The target is a PIN domain-containing protein from Streptosporangiales.

Target sequence: MGRGGHEGHEGDGGGAPPGTDGQGRRVMEGCVLDTGALIALERRGKQQYLTALLRELGREGEIIVSAGSLAEAWRGTPRQAALAMLLRRPSTQVVEITVPVAKAIGVFLGLRQDGDDLVDAHVVMLARRHHVPVITTDPSDLRALDPKLTVLQI

Starting minibinder sequence: DEEEEEEEVEELKKEYEKVLKNWSKAIEEKKKRLDSSEGSENTYRNLVRIYLIAKRLFIKFLKKNQ

The two are predicted to dock like this:
Amino acid sequence: MGRGGHEGHEGDGGGAPPGTDGQGRRVMEGCVLDTGALIALERRGKQQYLTALLRELGREGEIIVSAGSLAEAWRGTPRQAALAMLLRRPSTQVVEITVPVAKAIGVFLGLRQDGDDLVDAHVVMLARRHHVPVITTDPSDLRALDPKLTVLQI
Amino acid sequence: DEEEEEEEVEELKKEYEKVLKNWSKAIEEKKKRLDSSEGSENTYRNLVRIYLIAKRLFIKFLKKNQ
Repeated sequence: MGRGGHEGHEGDGGGAPPGTDGQGRRVMEGCVLDTGALIALERRGKQQYLTALLRELGREGEIIVSAGSLAEAWRGTPRQAALAMLLRRPSTQVVEITVPVAKAIGVFLGLRQDGDDLVDAHVVMLARRHHVPVITTDPSDLRALDPKLTVLQI
Repeated sequence: DEEEEEEEVEELKKEYEKVLKNWSKAIEEKKKRLDSSEGSENTYRNLVRIYLIAKRLFIKFLKKNQ
């Protein structure tokens, strides 16, 4: 009668990837954080605000982070405790740069011909895929890659 | 030090105000695209939801520090 100890999970997280089938809307509640937003979690003036905001956003949506942005921001210091806590929450999705993702980034940059930062490209691609804004400290490089990108500047 | 704490509160207040100003501009931009049929209503609603969360947090901050 048992199925070998496989435990079902009925949560709303981690189901089929949004928007991959092209059949329905892929509108996802939440946001993408770029490198600058991750670094802002270390800064006294922004940490309390961002921590509270991201906690509330994560209640009904996803916080999406490129693994590239994480690599640029992470140093493993005690000042990054807020970032470490963000990364541990179930609502935070860190998206790896696998071979298929790396190839998609290359195609994206080649089509733009003025792209110069693979991490910014990945951030833009994630925001487009999930139909969510990017929270950023400096939107200029992201807007150079996608002038129509929805950005929320902090 | 009491003076240092007041400076920290004032700095955080300025950060909230800056963020809300920047985000209201982003909402206005998205609204214009929606009105011209270049945007998605669901994307606009998500943006407004995020803004309202930020605004609620700011109001809570003000009550706590008055």

All structures and binding effects described here were computed, not observed in experiments.

The first round tried N46S in the binder's second helix, and the variant was predicted to bind about as avidly as the starting design. Serine kept asparagine's hydrogen bond to the backbone of target G30 and gained a contact with target P133, which binder I50 lost. A smaller polar side chain apparently did the same job. The starting design remained the parent sequence, the best design so far and the basis for the next swap.

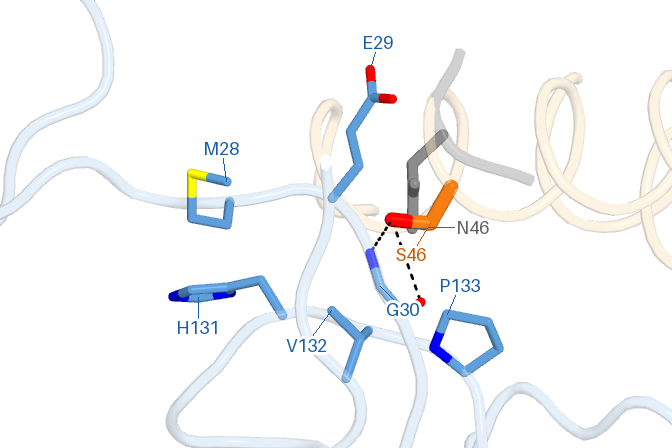
N46S near target G30 and P133, with the old side chain in gray, the new one in orange and target residues in blue. These views use one predicted model apiece and draw its polar contacts as dashes; the text follows the consensus of the predictions, so the two can differ.

In the E29Q variant, predicted recognition of the target was about equal to that of the parent sequence. Binder E29, in the first helix, had formed a salt bridge with target R143, whereas the uncharged glutamine only grazed it. That charge pair seemed to contribute little, and the swap was not kept.

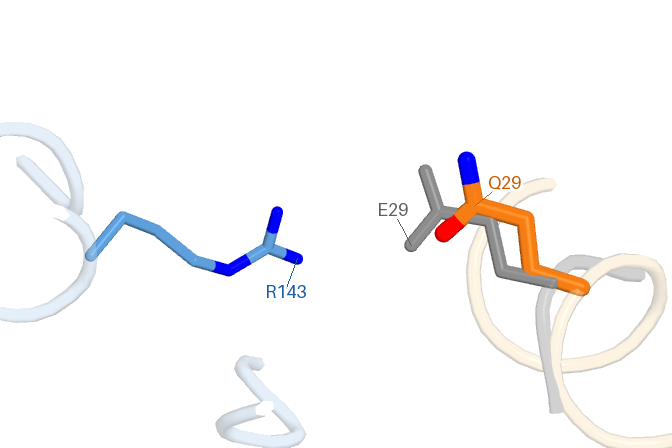
E29Q beside target R143.

With A54N in its second helix, the binder was expected to bind less strongly. Alanine had sat at the edge of contact with target Y49 and L53. Asparagine reached Y49, but binder I53 lost its contact with target L53. A polar amide may have been a poor match for these largely hydrophobic neighbors, and the swap was dropped.

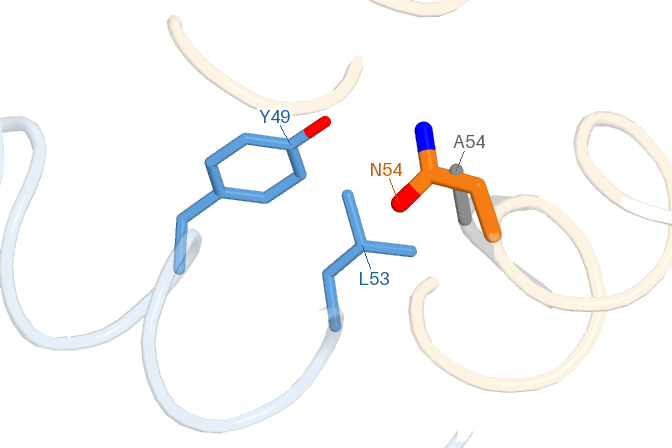
A54N with target Y49 and L53.

The L12A variant's modelled engagement with the target remained roughly steady. This first-helix leucine had rested against target Q48, while alanine only brushed target G45, and binder E15 lost its salt bridge to target K46. Neither interaction appeared essential. The parent sequence was unchanged.

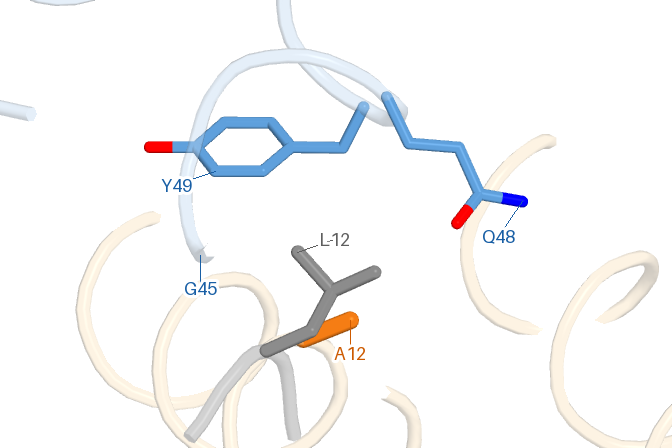
L12A near target G45, Q48 and Y49.

Versus the parent sequence, I50M was predicted to bind better. From the second helix, isoleucine had contacted target L57, P133 and L152. Methionine kept all three and also reached target C31 and I135, while binder I53 shifted from target L53 to L57. The longer, flexible side chain probably filled this hydrophobic patch more completely than branched isoleucine could. The variant became the parent sequence.

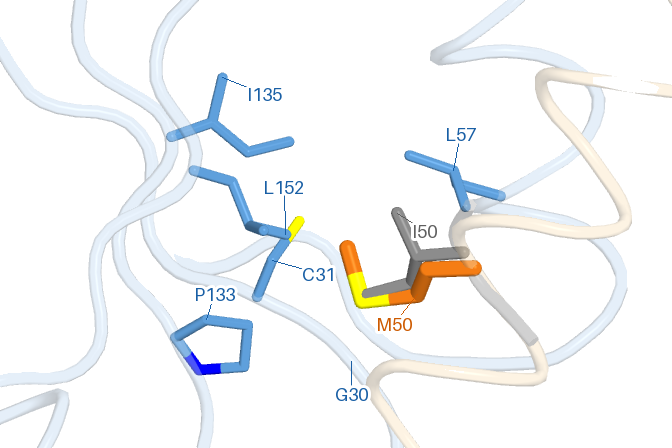
I50M among target C31, L57, P133, I135 and L152.

The next round tried E8Y in the first helix: computed binding held about level with the parent sequence. In that parent, the glutamate had no stable partner. Tyrosine lay against target R44 and hydrogen-bonded to target Q48, and binder E11 formed a salt bridge with R44. These added polar contacts may have done little more than replace water, and the swap was set aside.

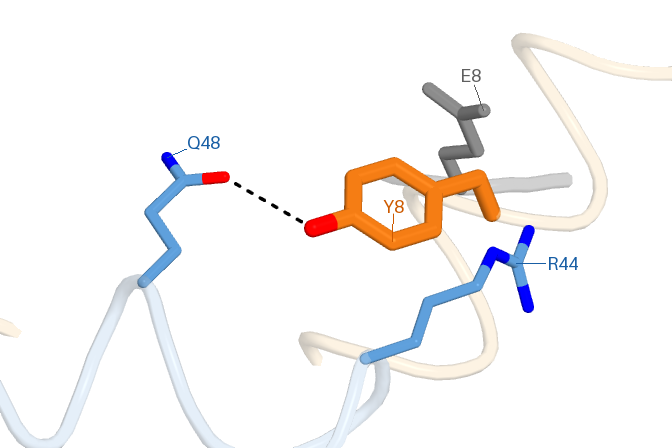
E8Y with target R44 and Q48.

The binder with T43V was predicted to bind more avidly than the parent sequence. Threonine, in the second helix, had made only glancing contact with target H131 and T150. Valine settled against both, and its backbone hydrogen-bonded to that of H131. Neighboring binder N42 gained hydrogen bonds to the backbone of target M28 and H131, although binder K30 lost one to T150. Replacing a hydroxyl with a methyl group of similar size plausibly let this end of the helix sit closer. T43V joined I50M in the parent sequence.

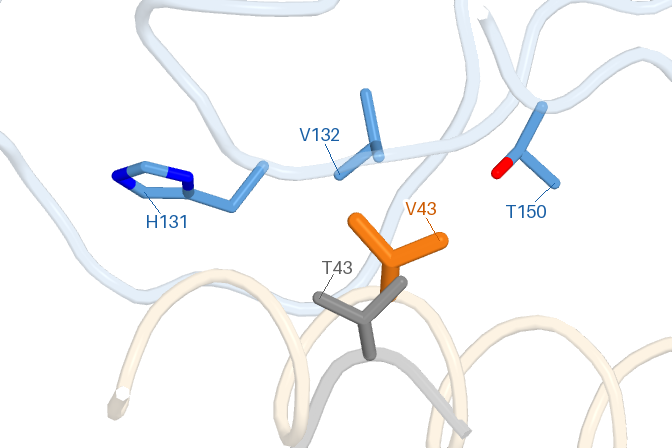
T43V with target H131, V132 and T150.

In the V19L/N46H/R49Q variant, predicted recognition was poorer than in the parent sequence. In the binder's first helix, L19 touched target Y49 and I154 just as valine had. In the second, H46 kept the hydrogen bond to the backbone of target G30 but lost asparagine's bond to M28 and its contact with P133. Binder Q49 scarcely reached target E29, against which arginine had rested. Binder N22 and N42 also each lost a hydrogen bond to the target backbone. The cost could not be assigned to any one swap, and all three were dropped.

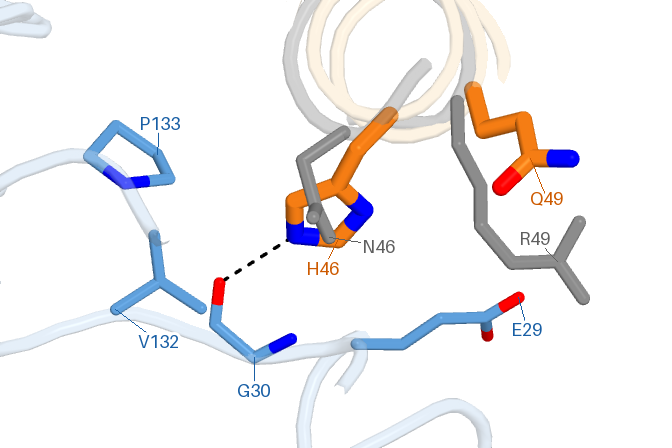
N46H and R49Q near target E29, G30 and P133, with the old binder overlaid on the new pose.

With W23A in its first helix, the binder was expected to bind about as strongly as before. Tryptophan had covered target L53, I135, L152 and I154 and hydrogen-bonded to the backbone of Q153, whereas alanine hardly reached L152. Binder V19 picked up L152, and binder V43 and R49 made new contacts, but these hardly explained why so large a loss was tolerated. The parent sequence kept its tryptophan.

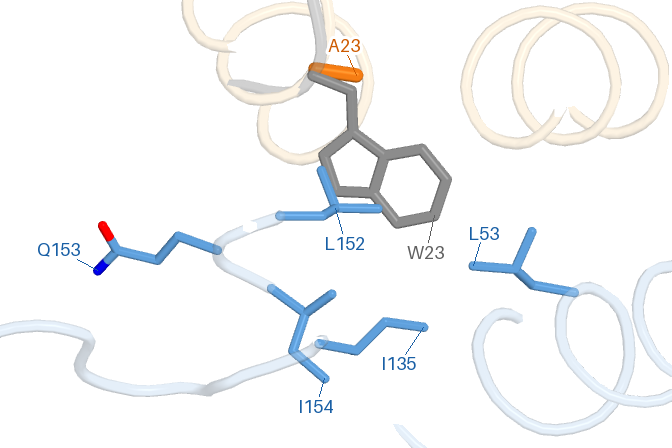
W23A with target L53, I135, L152, Q153 and I154.

E8Y was then tried on the parent sequence that carried T43V, and modelled engagement again stayed about the same. Tyrosine hydrogen-bonded to target Q48 where glutamate had no lasting contact, while binder N42 no longer rested against target H131. The bond to Q48 was reproducible but seemed worth little alone, so the swap was not retained.

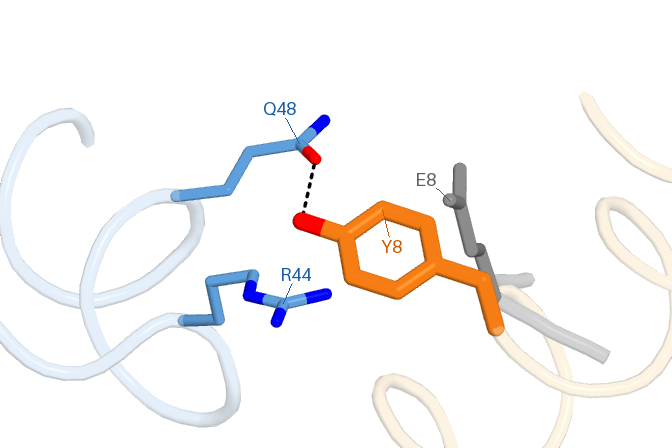
E8Y beside target R44 and Q48.

Versus the parent sequence, L47M was predicted to bind about equally well. This second-helix leucine had touched target P133, T150 and L152, and methionine held only the first two. Binder V43 gained a contact with target V132, and binder E29 lost its salt bridge to target R143. Unlike at position 50, methionine reached nothing new, and leucine stayed.

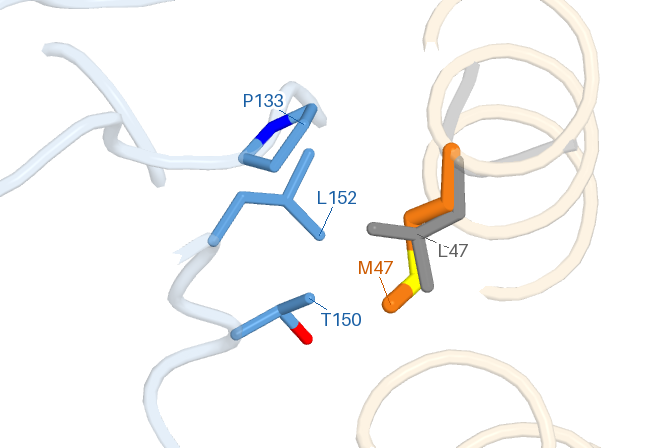
L47M with target P133, T150 and L152.

Next came W23Y: computed binding deteriorated relative to the parent sequence. Tyrosine hydrogen-bonded to target Y49 and still touched L152, but gave up tryptophan's contacts with L53, I135 and I154 and its bond to the Q153 backbone. Binder V43 also lost its backbone hydrogen bond with target H131. Since alanine had been tolerated, lost bulk was not a sufficient explanation. Tyrosine's new pairing may instead have favored a less suitable seating of the helices. The swap was discarded.

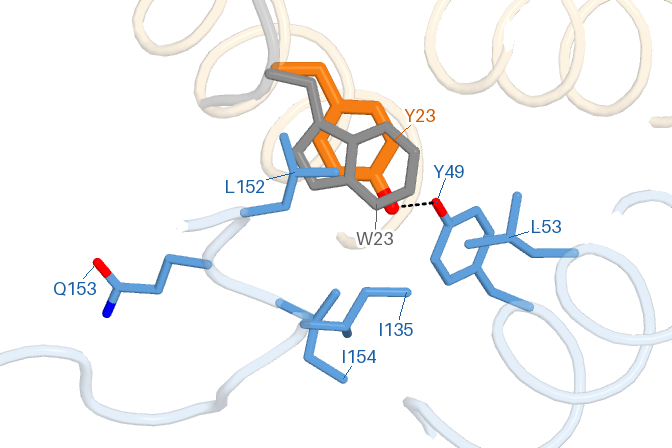
W23Y with target Y49, L53, L152 and Q153.

The binder with N22D was predicted to bind less avidly than the parent sequence. Asparagine, in the first helix, had hydrogen-bonded to the backbone of target Q153, while aspartate merely touched that residue. Aspartate lacks an amide to donate a hydrogen bond, which may have mattered in this parent. Elsewhere, binder K30 regained its bond to target T150, but binder E29 lost its salt bridge and N42 its bond to target M28. Asparagine was kept.

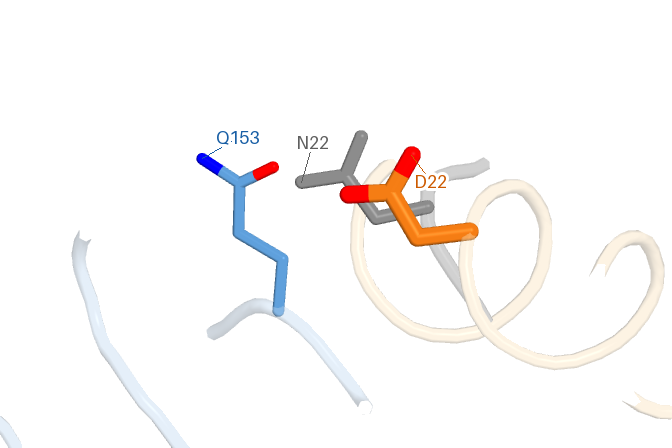
N22D beside target Q153.

In the L57W variant, modelled recognition was poorer than in the parent sequence. The binder's second-helix leucine had fitted against target A52, L53 and E56. Tryptophan kept only A52 and lay against Q48 and Y49 instead, both of which binder L12 ceased to touch. The large ring probably did not fit the leucine's place and competed with the first helix for target surface. It was not carried forward.

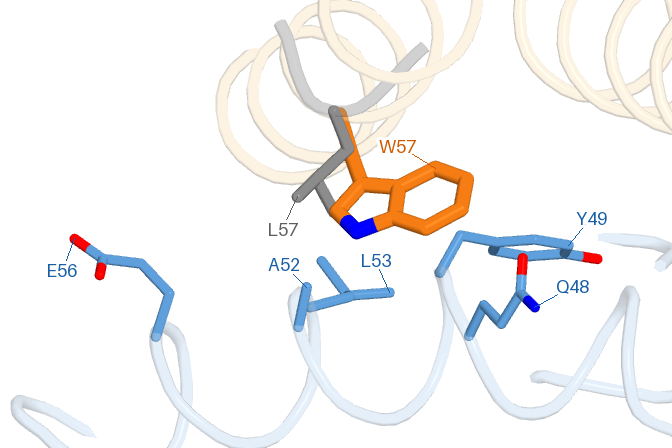
L57W with target Q48, Y49, A52, L53 and E56.

With E8Y/N46S/A54L, the binder was expected to bind more strongly. Binder Y8 rested against target R44 and hydrogen-bonded to Q48, where glutamate had been unengaged. Binder S46 kept asparagine's contacts with target E29, G30 and P133 but not its bond to M28. Binder L54 pressed against target Y49, which alanine had only grazed, while binder L12 and V19 left Y49 and binder N22 lost its bond to target Q153.

Leucine plausibly suited the aromatic ring better than asparagine had at position 54. However, although E8Y and N46S had each been neutral in earlier rounds, A54L was never tried alone, so the predicted gain belonged to the combination. All three swaps entered the parent sequence.

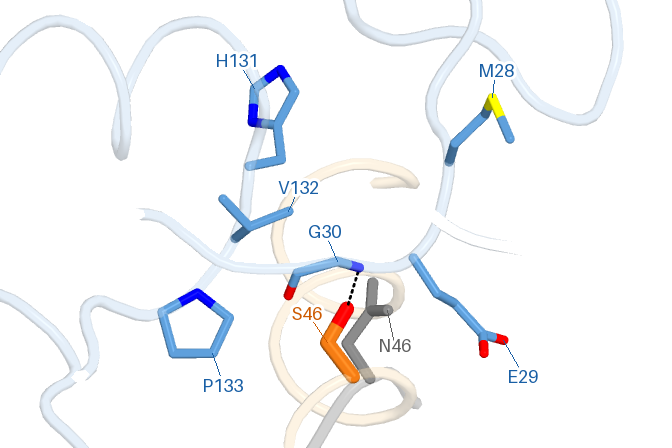
N46S with target M28, E29, G30 and P133.

The L12M/N22D/E29T variant's predicted engagement remained roughly steady. All three swaps lay in the binder's first helix. Methionine touched target G45 as leucine had, threonine gave up the salt bridge to target R143, and aspartate, like asparagine in this parent, only skimmed target Q153. N22D may have been tolerated here because the hydrogen bond it had disrupted earlier was already absent. The parent sequence was retained.

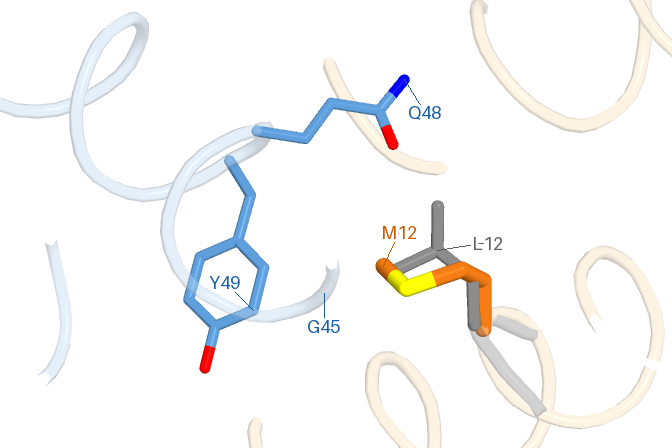
L12M near target G45, Q48 and Y49.

The best design overall carried E8Y/T43V/N46S/I50M/A54L. It was predicted to bind far better than the starting design, with a confidently modelled interface.

Final sequence: DEEEEEEYVEELKKEYEKVLKNWSKAIEEKKKRLDSSEGSENVYRSLVRMYLILKRLFIKFLKKNQ

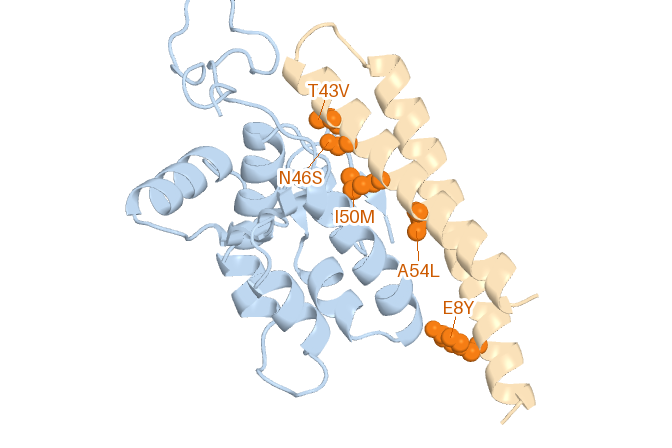
The final complex, with the target in pale blue, the binder in pale orange and side chains that differ from the start as orange spheres.

The predictions favored close hydrophobic packing by the binder's second helix. The clearest preferences were methionine at position 50, reaching the patch around target C31, L57, P133 and L152, and valine at 43, against target H131 and T150. Leucine or methionine served at binder position 47, leucine was preferred to tryptophan at 57 beside target A52 and L53, and leucine at 54 covered target Y49 as part of a favorable combination. Asparagine at binder position 42 and a small polar residue at 46 supplied hydrogen bonds to the target backbone at M28, G30 and H131. Binder W23 covered target L53, L152 and I154, although alanine was tolerated there.

Swaps at binder positions 8, 12 and 29 made little predicted difference on their own. The models argued against asparagine at 54, tyrosine at 23, tryptophan at 57, the V19L/N46H/R49Q combination, and aspartate at 22 wherever asparagine there bonded to the target backbone.